# Shaping a minibinder against RusA

The surface this binder covers on RusA, a bacterial endodeoxyribonuclease, is mostly one face of a helix. A valine, a phenylalanine and a leucine form a hydrophobic patch there, bordered by polar and charged residues from the same helix and a neighbouring segment.

The target sequence: MTVESLKIVLTGETPSKKNSRVVDRRTGRTFPSAAFRKWHDEKVFEALTNCRGGIPQPPLKIRFVFTHGDLRRRDSDNQASSVLDLLVDTKIIPDDGWNVVRNIEIANGYEKGKPSVSVEISAAE

The starting binder, 74 residues long: SNLERLRRLDSYLDQGRYRDFVDYLESVMGYFRGWTEEQKRYIVRLFRKLQRRGEDAALRKAAAYIRQAVLANQ

Backbone model:
């Protein structure tokens, strides 16, 4: 079956991977925090249960709609980067380089106490 | 049948036999629809990670997601 678009909804507020890093004092390497890893592992399964079938042929357009559950300041590109990593790690998309992901759109909304992200993957123009 | 496979997976969880759960999941993952083969390997690796780390609650939650997906693709 040919898929024109794939839409995935992930519950919760998306953490920023960049702002969630800690330093290993023995090696000096940085790594994601336990909280970020927990979010990632849980959302992997949520994404895979909402992903049925394949995506359109690359190159792709990805539209993110972040619904925030509070009014705290967040960098939209950092949140989108976290979700892109998830899409690559789950093999929902093969890569996030520009030869695959040609276009990215980010929109933001607010619904108190009900955060989520809607991800729509479609063929790029 | 995939219903019988899901029942056996649930039985391992009910008994707290998490290593047996992941071993059996790995052996039957190929029968489940809705994922690519690469995604199936990734899913099994994540369950193995949870099992080895003793993250039983997270493993049970993940198993519920997998059950829902398999049932939806029947």
């Amino acid at each position: 079956m040919t898929v024109e678009s794939l839409k995935i909804v992930l519950t919760g507020e998306t953490p920023s991977k960049k702002n969630s890093r800690v330093v290993d004092r023995r090696t000096g390497r940085t790594f994601p925090s336990a909280a970020f890893r927990k979010w990632h592992d849980e959302k992997v399964f949520e994404a895979l249960t909402n992903c049925r079938g394949g995506i359109p042929q690359p190159p792709l357009k990805i539209r993110f709609v972040f619904t925030h559950g509070d009014l705290r300041r967040r960098d939209s590109d950092n949140q989108a980067s976290s979700v892109l990593d998830l899409l690559v790690d789950t093999k929902i998309i093969p890569d996030d380089g520009w030869n695959v992901v040609r276009n990215i759109e980010i929109a933001n909304g607010y619904e108190k106490g009900k955060p989520s992200v809607s991800v729509e993957i479609s063929a790029a123009e | 049948s995939n219903l019988e496979r899901l029942r056996r997976l649930d039985s391992y969880l009910d008994q707290g036999r998490y290593r047996d759960f992941v071993d059996y999941l790995e052996s039957v993952m190929g029968y489940f629809r809705g994922w690519t083969e690469e995604q199936k390997r990734y899913i099994v690796r994540l369950f193995r990670k949870l099992q080895r780390r003793g993250e039983d609650a997270a493993l049970r939650k993940a198993a519920a997601y997998i059950r829902q997906a398999v049932l939806a693709n029947q």

The binder meets this surface mainly through its third and fourth helices. Each step applies mutations chosen by a script to the working design, meaning the best binder so far. All structures and binding outcomes here are computer predictions, not measurements.

## Step 1. What do glutamate 38 to aspartate and tyrosine 65 to leucine do?

Prediction: The pair comes out level with the starting design. Binder Asp38 still touches target Lys91 but loses the salt bridge. Binder Leu65 keeps the tyrosine's contact with target Phe45 while giving up Glu46 and Thr49. Those lost contacts appear dispensable in this combination, but a tie leaves the working design unchanged.

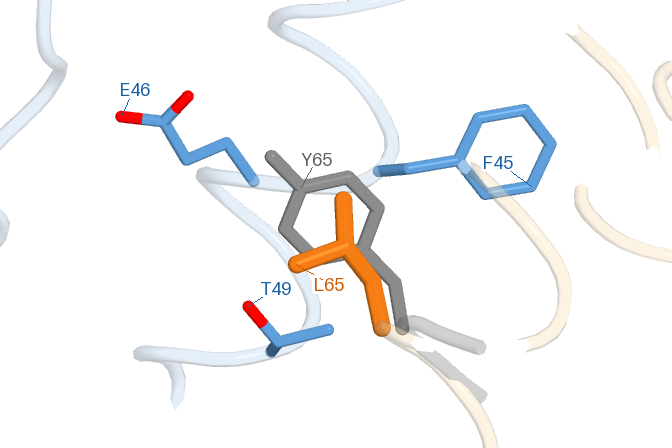
Tyrosine 65 to leucine beside target Phe45, Glu46 and Thr49, with the old side chain gray, the new one orange and target residues blue. Each close-up shows one of several predicted models, with close polar atoms joined by dashes; the discussion ignores those that don't recur across predictions.

## Step 2. How does lysine 49 to methionine fare?

Prediction: It makes little difference. Binder Lys49 has no stable partner on the target, and methionine only grazes target Asp41.

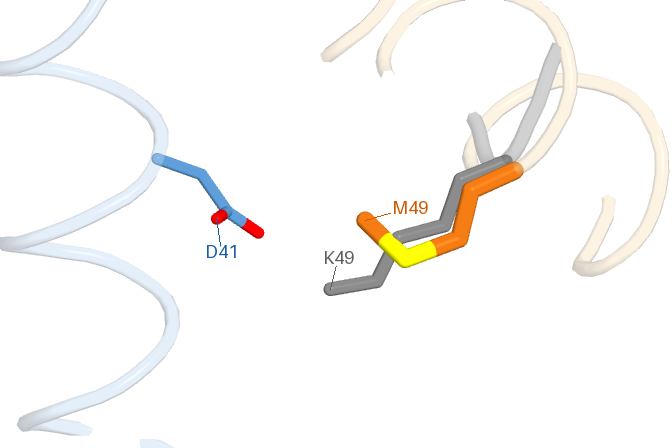
Lysine 49 to methionine, with target Asp41.

## Step 3. And lysine 49 to isoleucine?

Prediction: This also ties. Like lysine, isoleucine makes no lasting contact, so extra hydrophobicity here seems to find little to work with.

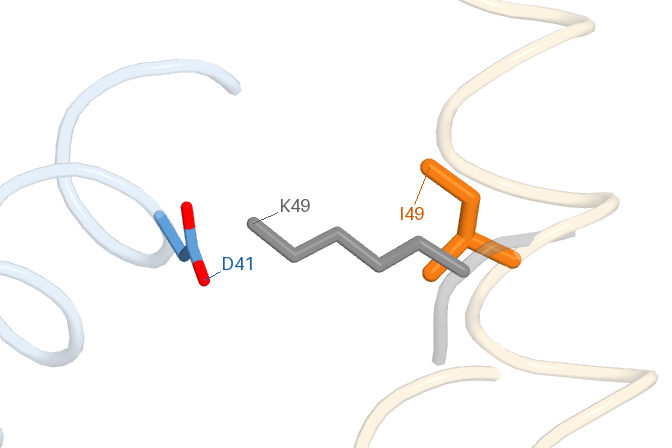
Lysine 49 to isoleucine, with target Asp41.

## Step 4. What about tyrosine 42 to arginine with alanine 72 to aspartate?

Prediction: The variant comes out behind. Binder Tyr42 normally spans target Val44, Leu48, Asp89 and Thr90, whereas binder Ala72 just brushes target Arg52. After mutation, the binder cannot be placed reliably. Losing a well-packed ring is a plausible cause, though the two changes are not separated.

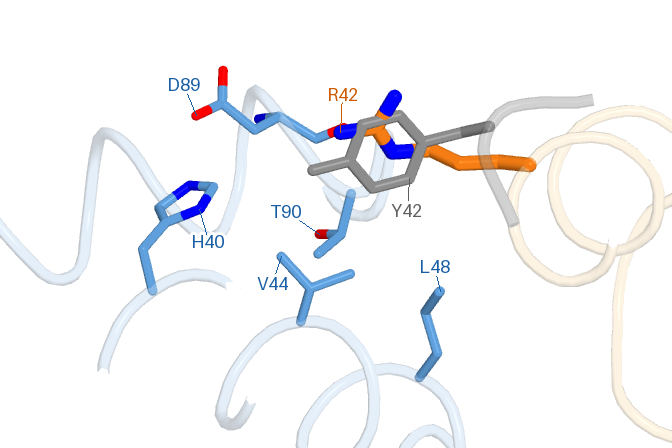
Tyrosine 42 to arginine, with target His40, Val44, Leu48, Asp89 and Thr90.

## Step 5. What follows from tryptophan 35 to leucine and glutamate 38 to arginine?

Prediction: Together they fall behind the working design. Binder Trp35 rests on target Leu48 and hydrogen-bonds to its backbone, while binder Glu38 pairs with target Lys91. The variant's position is uncertain, but either mutation could hurt: leucine's side chain cannot donate that hydrogen bond, and arginine would bring positive charge toward a lysine.

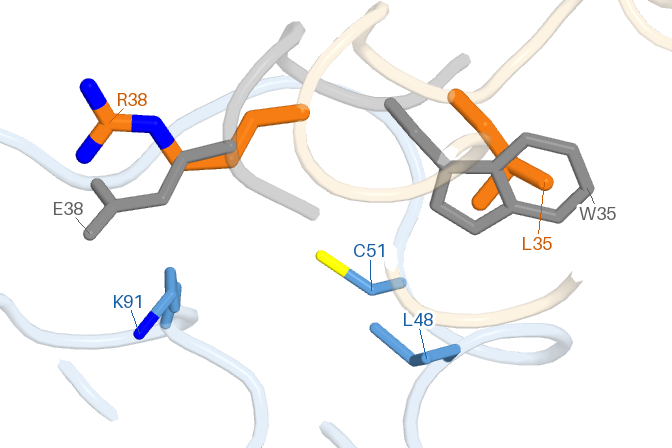
Tryptophan 35 to leucine and glutamate 38 to arginine, with target Leu48, Cys51 and Lys91.

## Step 6. Where does aspartate 56 to phenylalanine land?

Prediction: It lands about even. Neither side chain engages the target consistently from this spot on the binder's fourth helix.

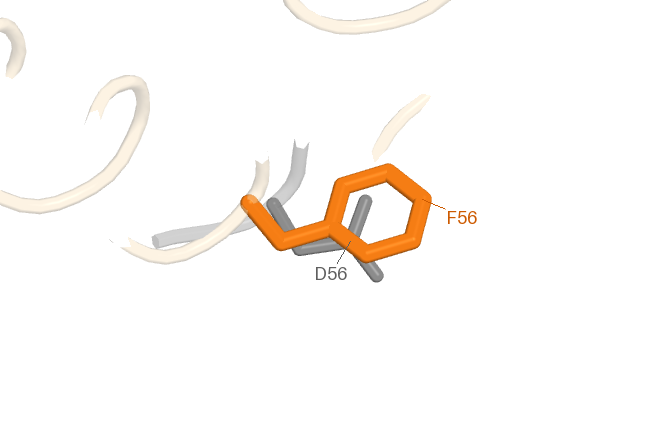
Aspartate 56 to phenylalanine, with no target residue near enough to draw.

## Step 7. How does tyrosine 65 to histidine compare?

Prediction: Neither version comes out ahead. Binder His65 still lies against target Phe45 and Glu46 but no longer reaches Thr49. As in step 1, the position seems to tolerate a smaller residue that keeps the Phe45 contact.

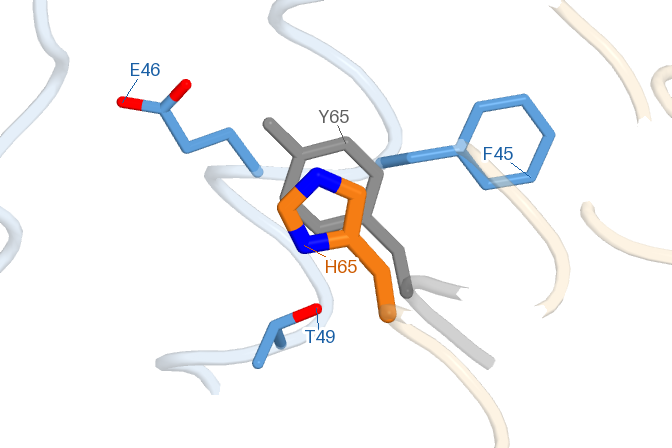
Tyrosine 65 to histidine, with target Phe45, Glu46 and Thr49.

## Step 8. What does arginine 8 to glutamate do?

Prediction: The result is essentially unchanged. This charge reversal sits on the binder's first helix, where neither residue holds a contact with RusA.

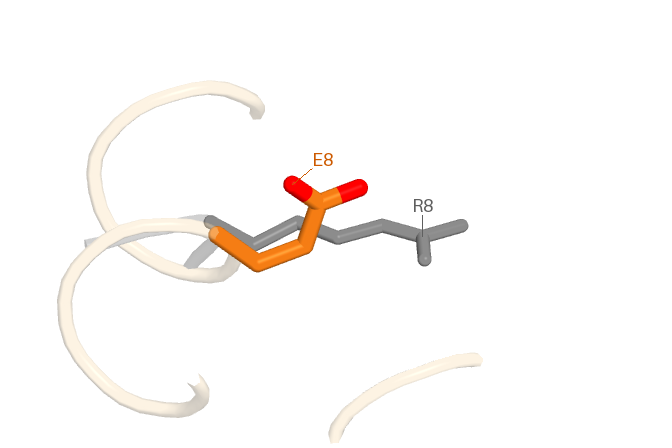
Arginine 8 to glutamate, with no target residue near enough to draw.

## Step 9. What about glutamine 39 to phenylalanine?

Prediction: It comes out far behind. Binder Gln39, on the third helix, fits against target Leu48 and Lys91. With phenylalanine, no dependable complex emerges. A rigid, nonpolar ring may fit poorly where a flexible amide sat.

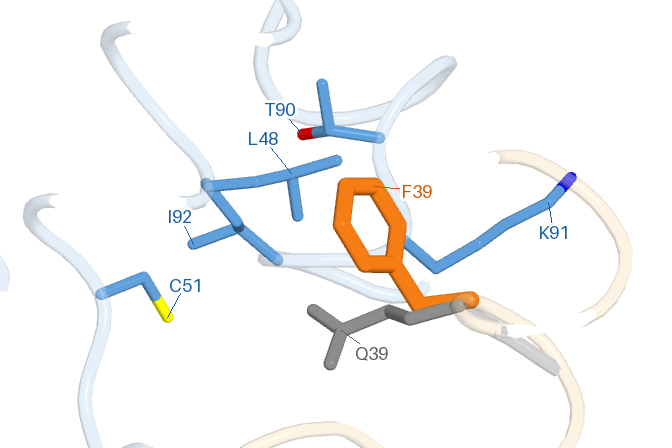
Glutamine 39 to phenylalanine laid onto the earlier design's pose, with target Leu48, Cys51, Thr90, Lys91 and Ile92.

## Step 10. And glutamine 39 to aspartate?

Prediction: This too trails by a wide margin. A negative charge might seem suited to target Lys91, yet the binder's placement is again unresolved. With both a bulky ring and a short acid losing, the site beside target Leu48 may need glutamine's combination of length and neutral polarity.

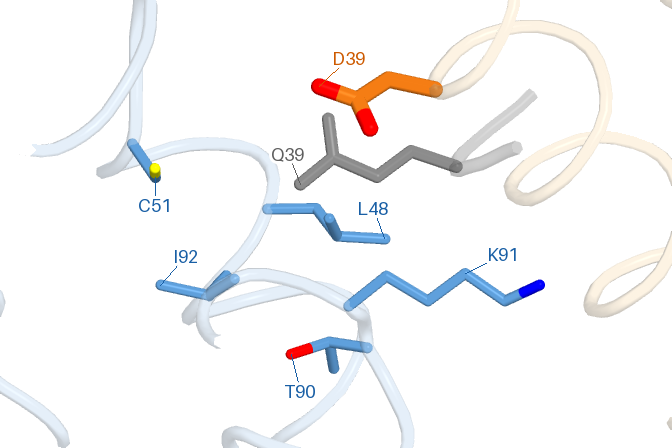
Glutamine 39 to aspartate, with target Leu48, Cys51, Thr90, Lys91 and Ile92.

## Step 11. How do glycine 34 to tyrosine and tyrosine 42 to serine fare?

Prediction: They finish behind. Binder Gly34, in a loop, originally skims target Cys51, Arg52 and Gly53, and the variant gives no trustworthy contacts to compare. Serine probably cannot replace the broad packing of binder Tyr42, although losing a flexible glycine could also matter.

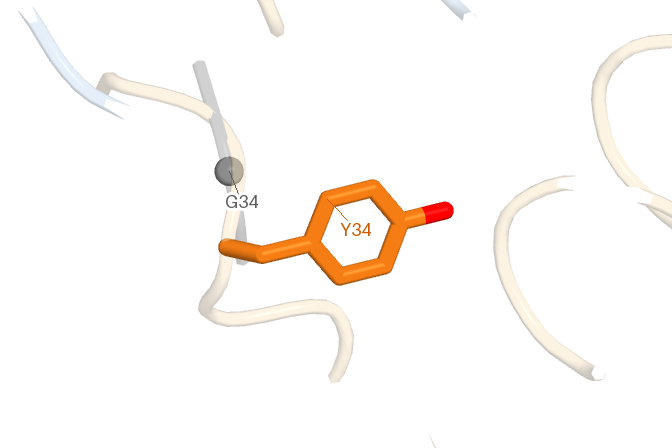
Glycine 34 to tyrosine, with no target residue near enough to draw.

## Step 12. What does leucine 46 to glutamine do?

Prediction: This mutation comes out ahead and enters the working design. On the binder's third helix, Leu46 touches target Val44 and Phe45. Glutamine keeps only Phe45, while binder Leu50 now settles against that ring too. Local repacking may help, but the contacts do not fully explain the gain.

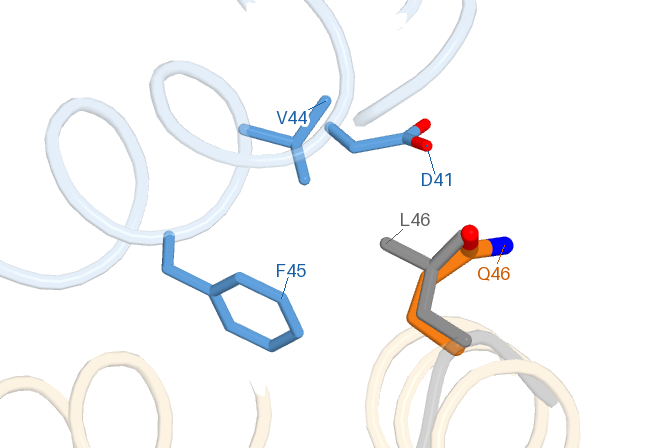
Leucine 46 to glutamine, with target Asp41, Val44 and Phe45.

## Step 13. What about leucine 50 to phenylalanine with alanine 69 to glycine?

Prediction: The pair moves ahead, and both mutations are kept. Binder Phe50 retains leucine's contact with target Phe45 and extends to Asp41. On the fourth helix, binder Gly69 only brushes target Thr49, where alanine had packed. Aromatic packing is an appealing explanation, but neither mutation is tested alone.

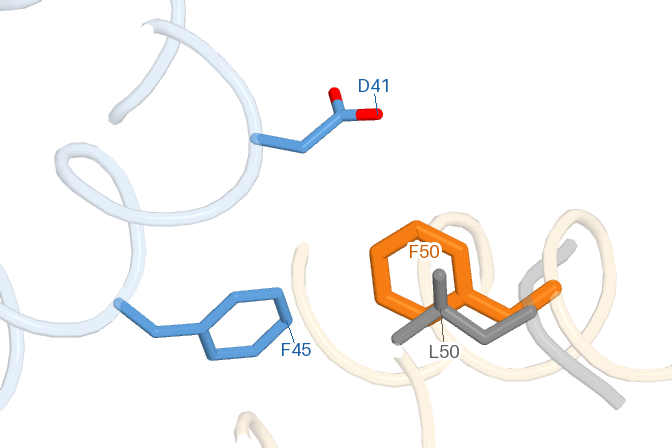
Leucine 50 to phenylalanine, with target Asp41 and Phe45.

## Step 14. How do alanine 62 to leucine and alanine 72 to glutamine compare?

Prediction: They drop far behind the working design. Binder Ala62 sits directly against target Phe45, while binder Ala72 hardly reaches target Arg52. The variant has no convincing docked arrangement. Leucine may crowd the target's ring, though a contribution from glutamine cannot be excluded.

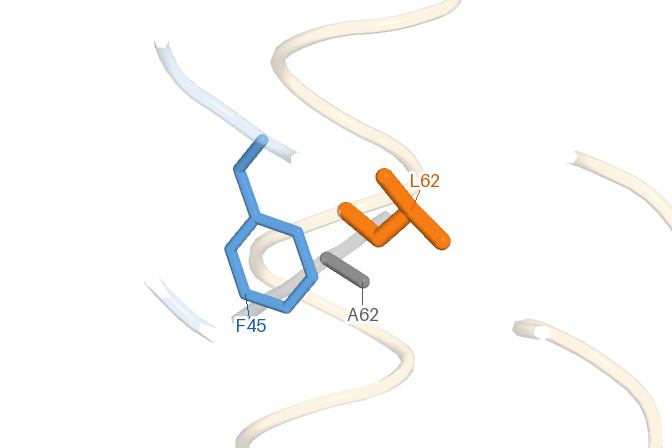
Alanine 62 to leucine, with target Phe45.

## Step 15. What does glutamine 39 to phenylalanine do in the current working design?

Prediction: Once more it comes out far behind. Binder Gln39 still lies against target Leu48 and Lys91, and replacing it again leaves the complex uncertain. The mutations adopted since step 9 apparently do nothing to accommodate the ring.

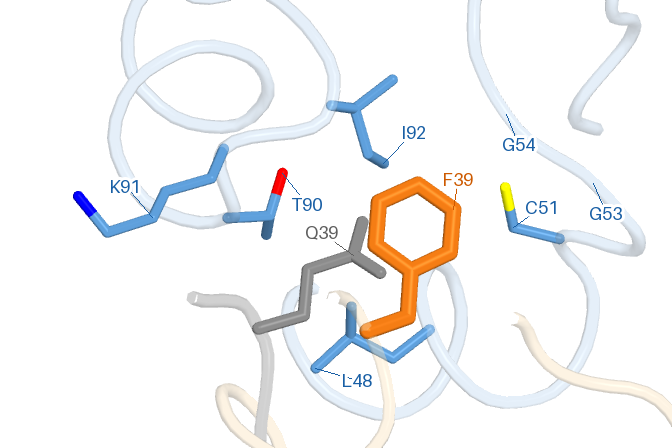
Glutamine 39 to phenylalanine, with target residues including Leu48, Thr90, Lys91 and Ile92.

## Step 16. How does glutamine 46 to methionine fare?

Prediction: Methionine pulls ahead and is carried forward. It keeps glutamine's contact with target Phe45 and adds Asp41. Elsewhere, binder Gln68 gains a hydrogen bond to target Asn50, while binder Arg53 comes near target Arg37, a possible repulsion. Since glutamine beats leucine and methionine beats glutamine, a long, unbranched side chain may matter more here than hydrophobicity alone.

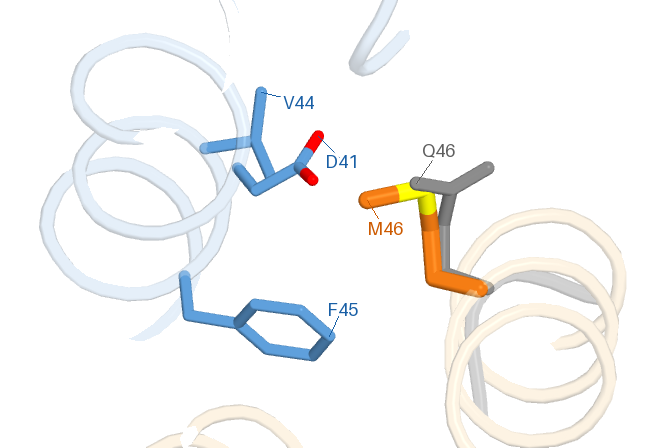
Glutamine 46 to methionine, with target Asp41, Val44 and Phe45.

## Step 17. What follows from isoleucine 43 to glutamate and isoleucine 66 to valine?

Prediction: This variant falls far behind. Binder Ile43 covers target Phe45 and Leu48, and binder Ile66 also meets Phe45. With both changed, the binder has no reliable placement. Burying a charge on the hydrophobic patch is a likely cost, but the shorter valine may loosen packing too.

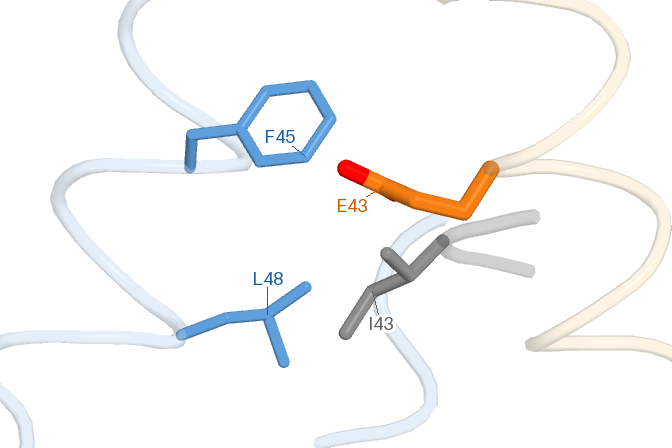
Isoleucine 43 to glutamate laid onto the earlier design's pose, with target Phe45 and Leu48.

## The resulting design

The best design is the one from step 16, which comes out far ahead of the start in the prediction and has a confidently modelled interface. Its net mutations are leucine 46 to methionine, leucine 50 to phenylalanine and alanine 69 to glycine.

Its sequence: SNLERLRRLDSYLDQGRYRDFVDYLESVMGYFRGWTEEQKRYIVRMFRKFQRRGEDAALRKAAAYIRQGVLANQ

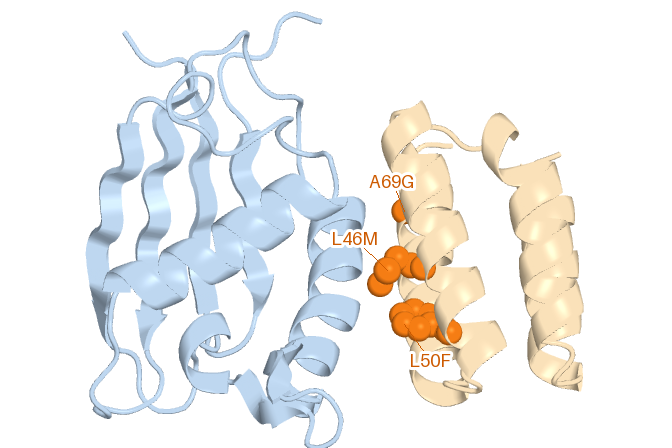
The final complex, with the target pale blue, the binder pale orange and side chains that differ from the start as orange spheres.

## What RusA wants from a binder

The predictions favor a snug, largely nonpolar pocket around target Phe45, built from binder Ile43, Met46, Phe47, Phe50, Ala62, Tyr65 and Ile66. Position 46 does best with a long, flexible side chain, while 65 tolerates some variety. Paired mutations suggest, less firmly, an aromatic at 50, a small residue at 62 and a hydrophobic one at 43.

Around target Leu48, they favor keeping binder Gln39 and, on paired evidence, the aromatic Trp35 and Tyr42. Polar contacts line the final modelled rim: binder Lys49 and Lys61 form salt bridges with target Asp41 and Glu42, and binder Gln68 hydrogen-bonds to target Asn50.

Mutations at binder positions 8, 49 and 56 bring no predicted gain. The clearest things to avoid are phenylalanine or aspartate at binder position 39, and probably also charge at 43, extra bulk at 62 and the loss of the ring at 42.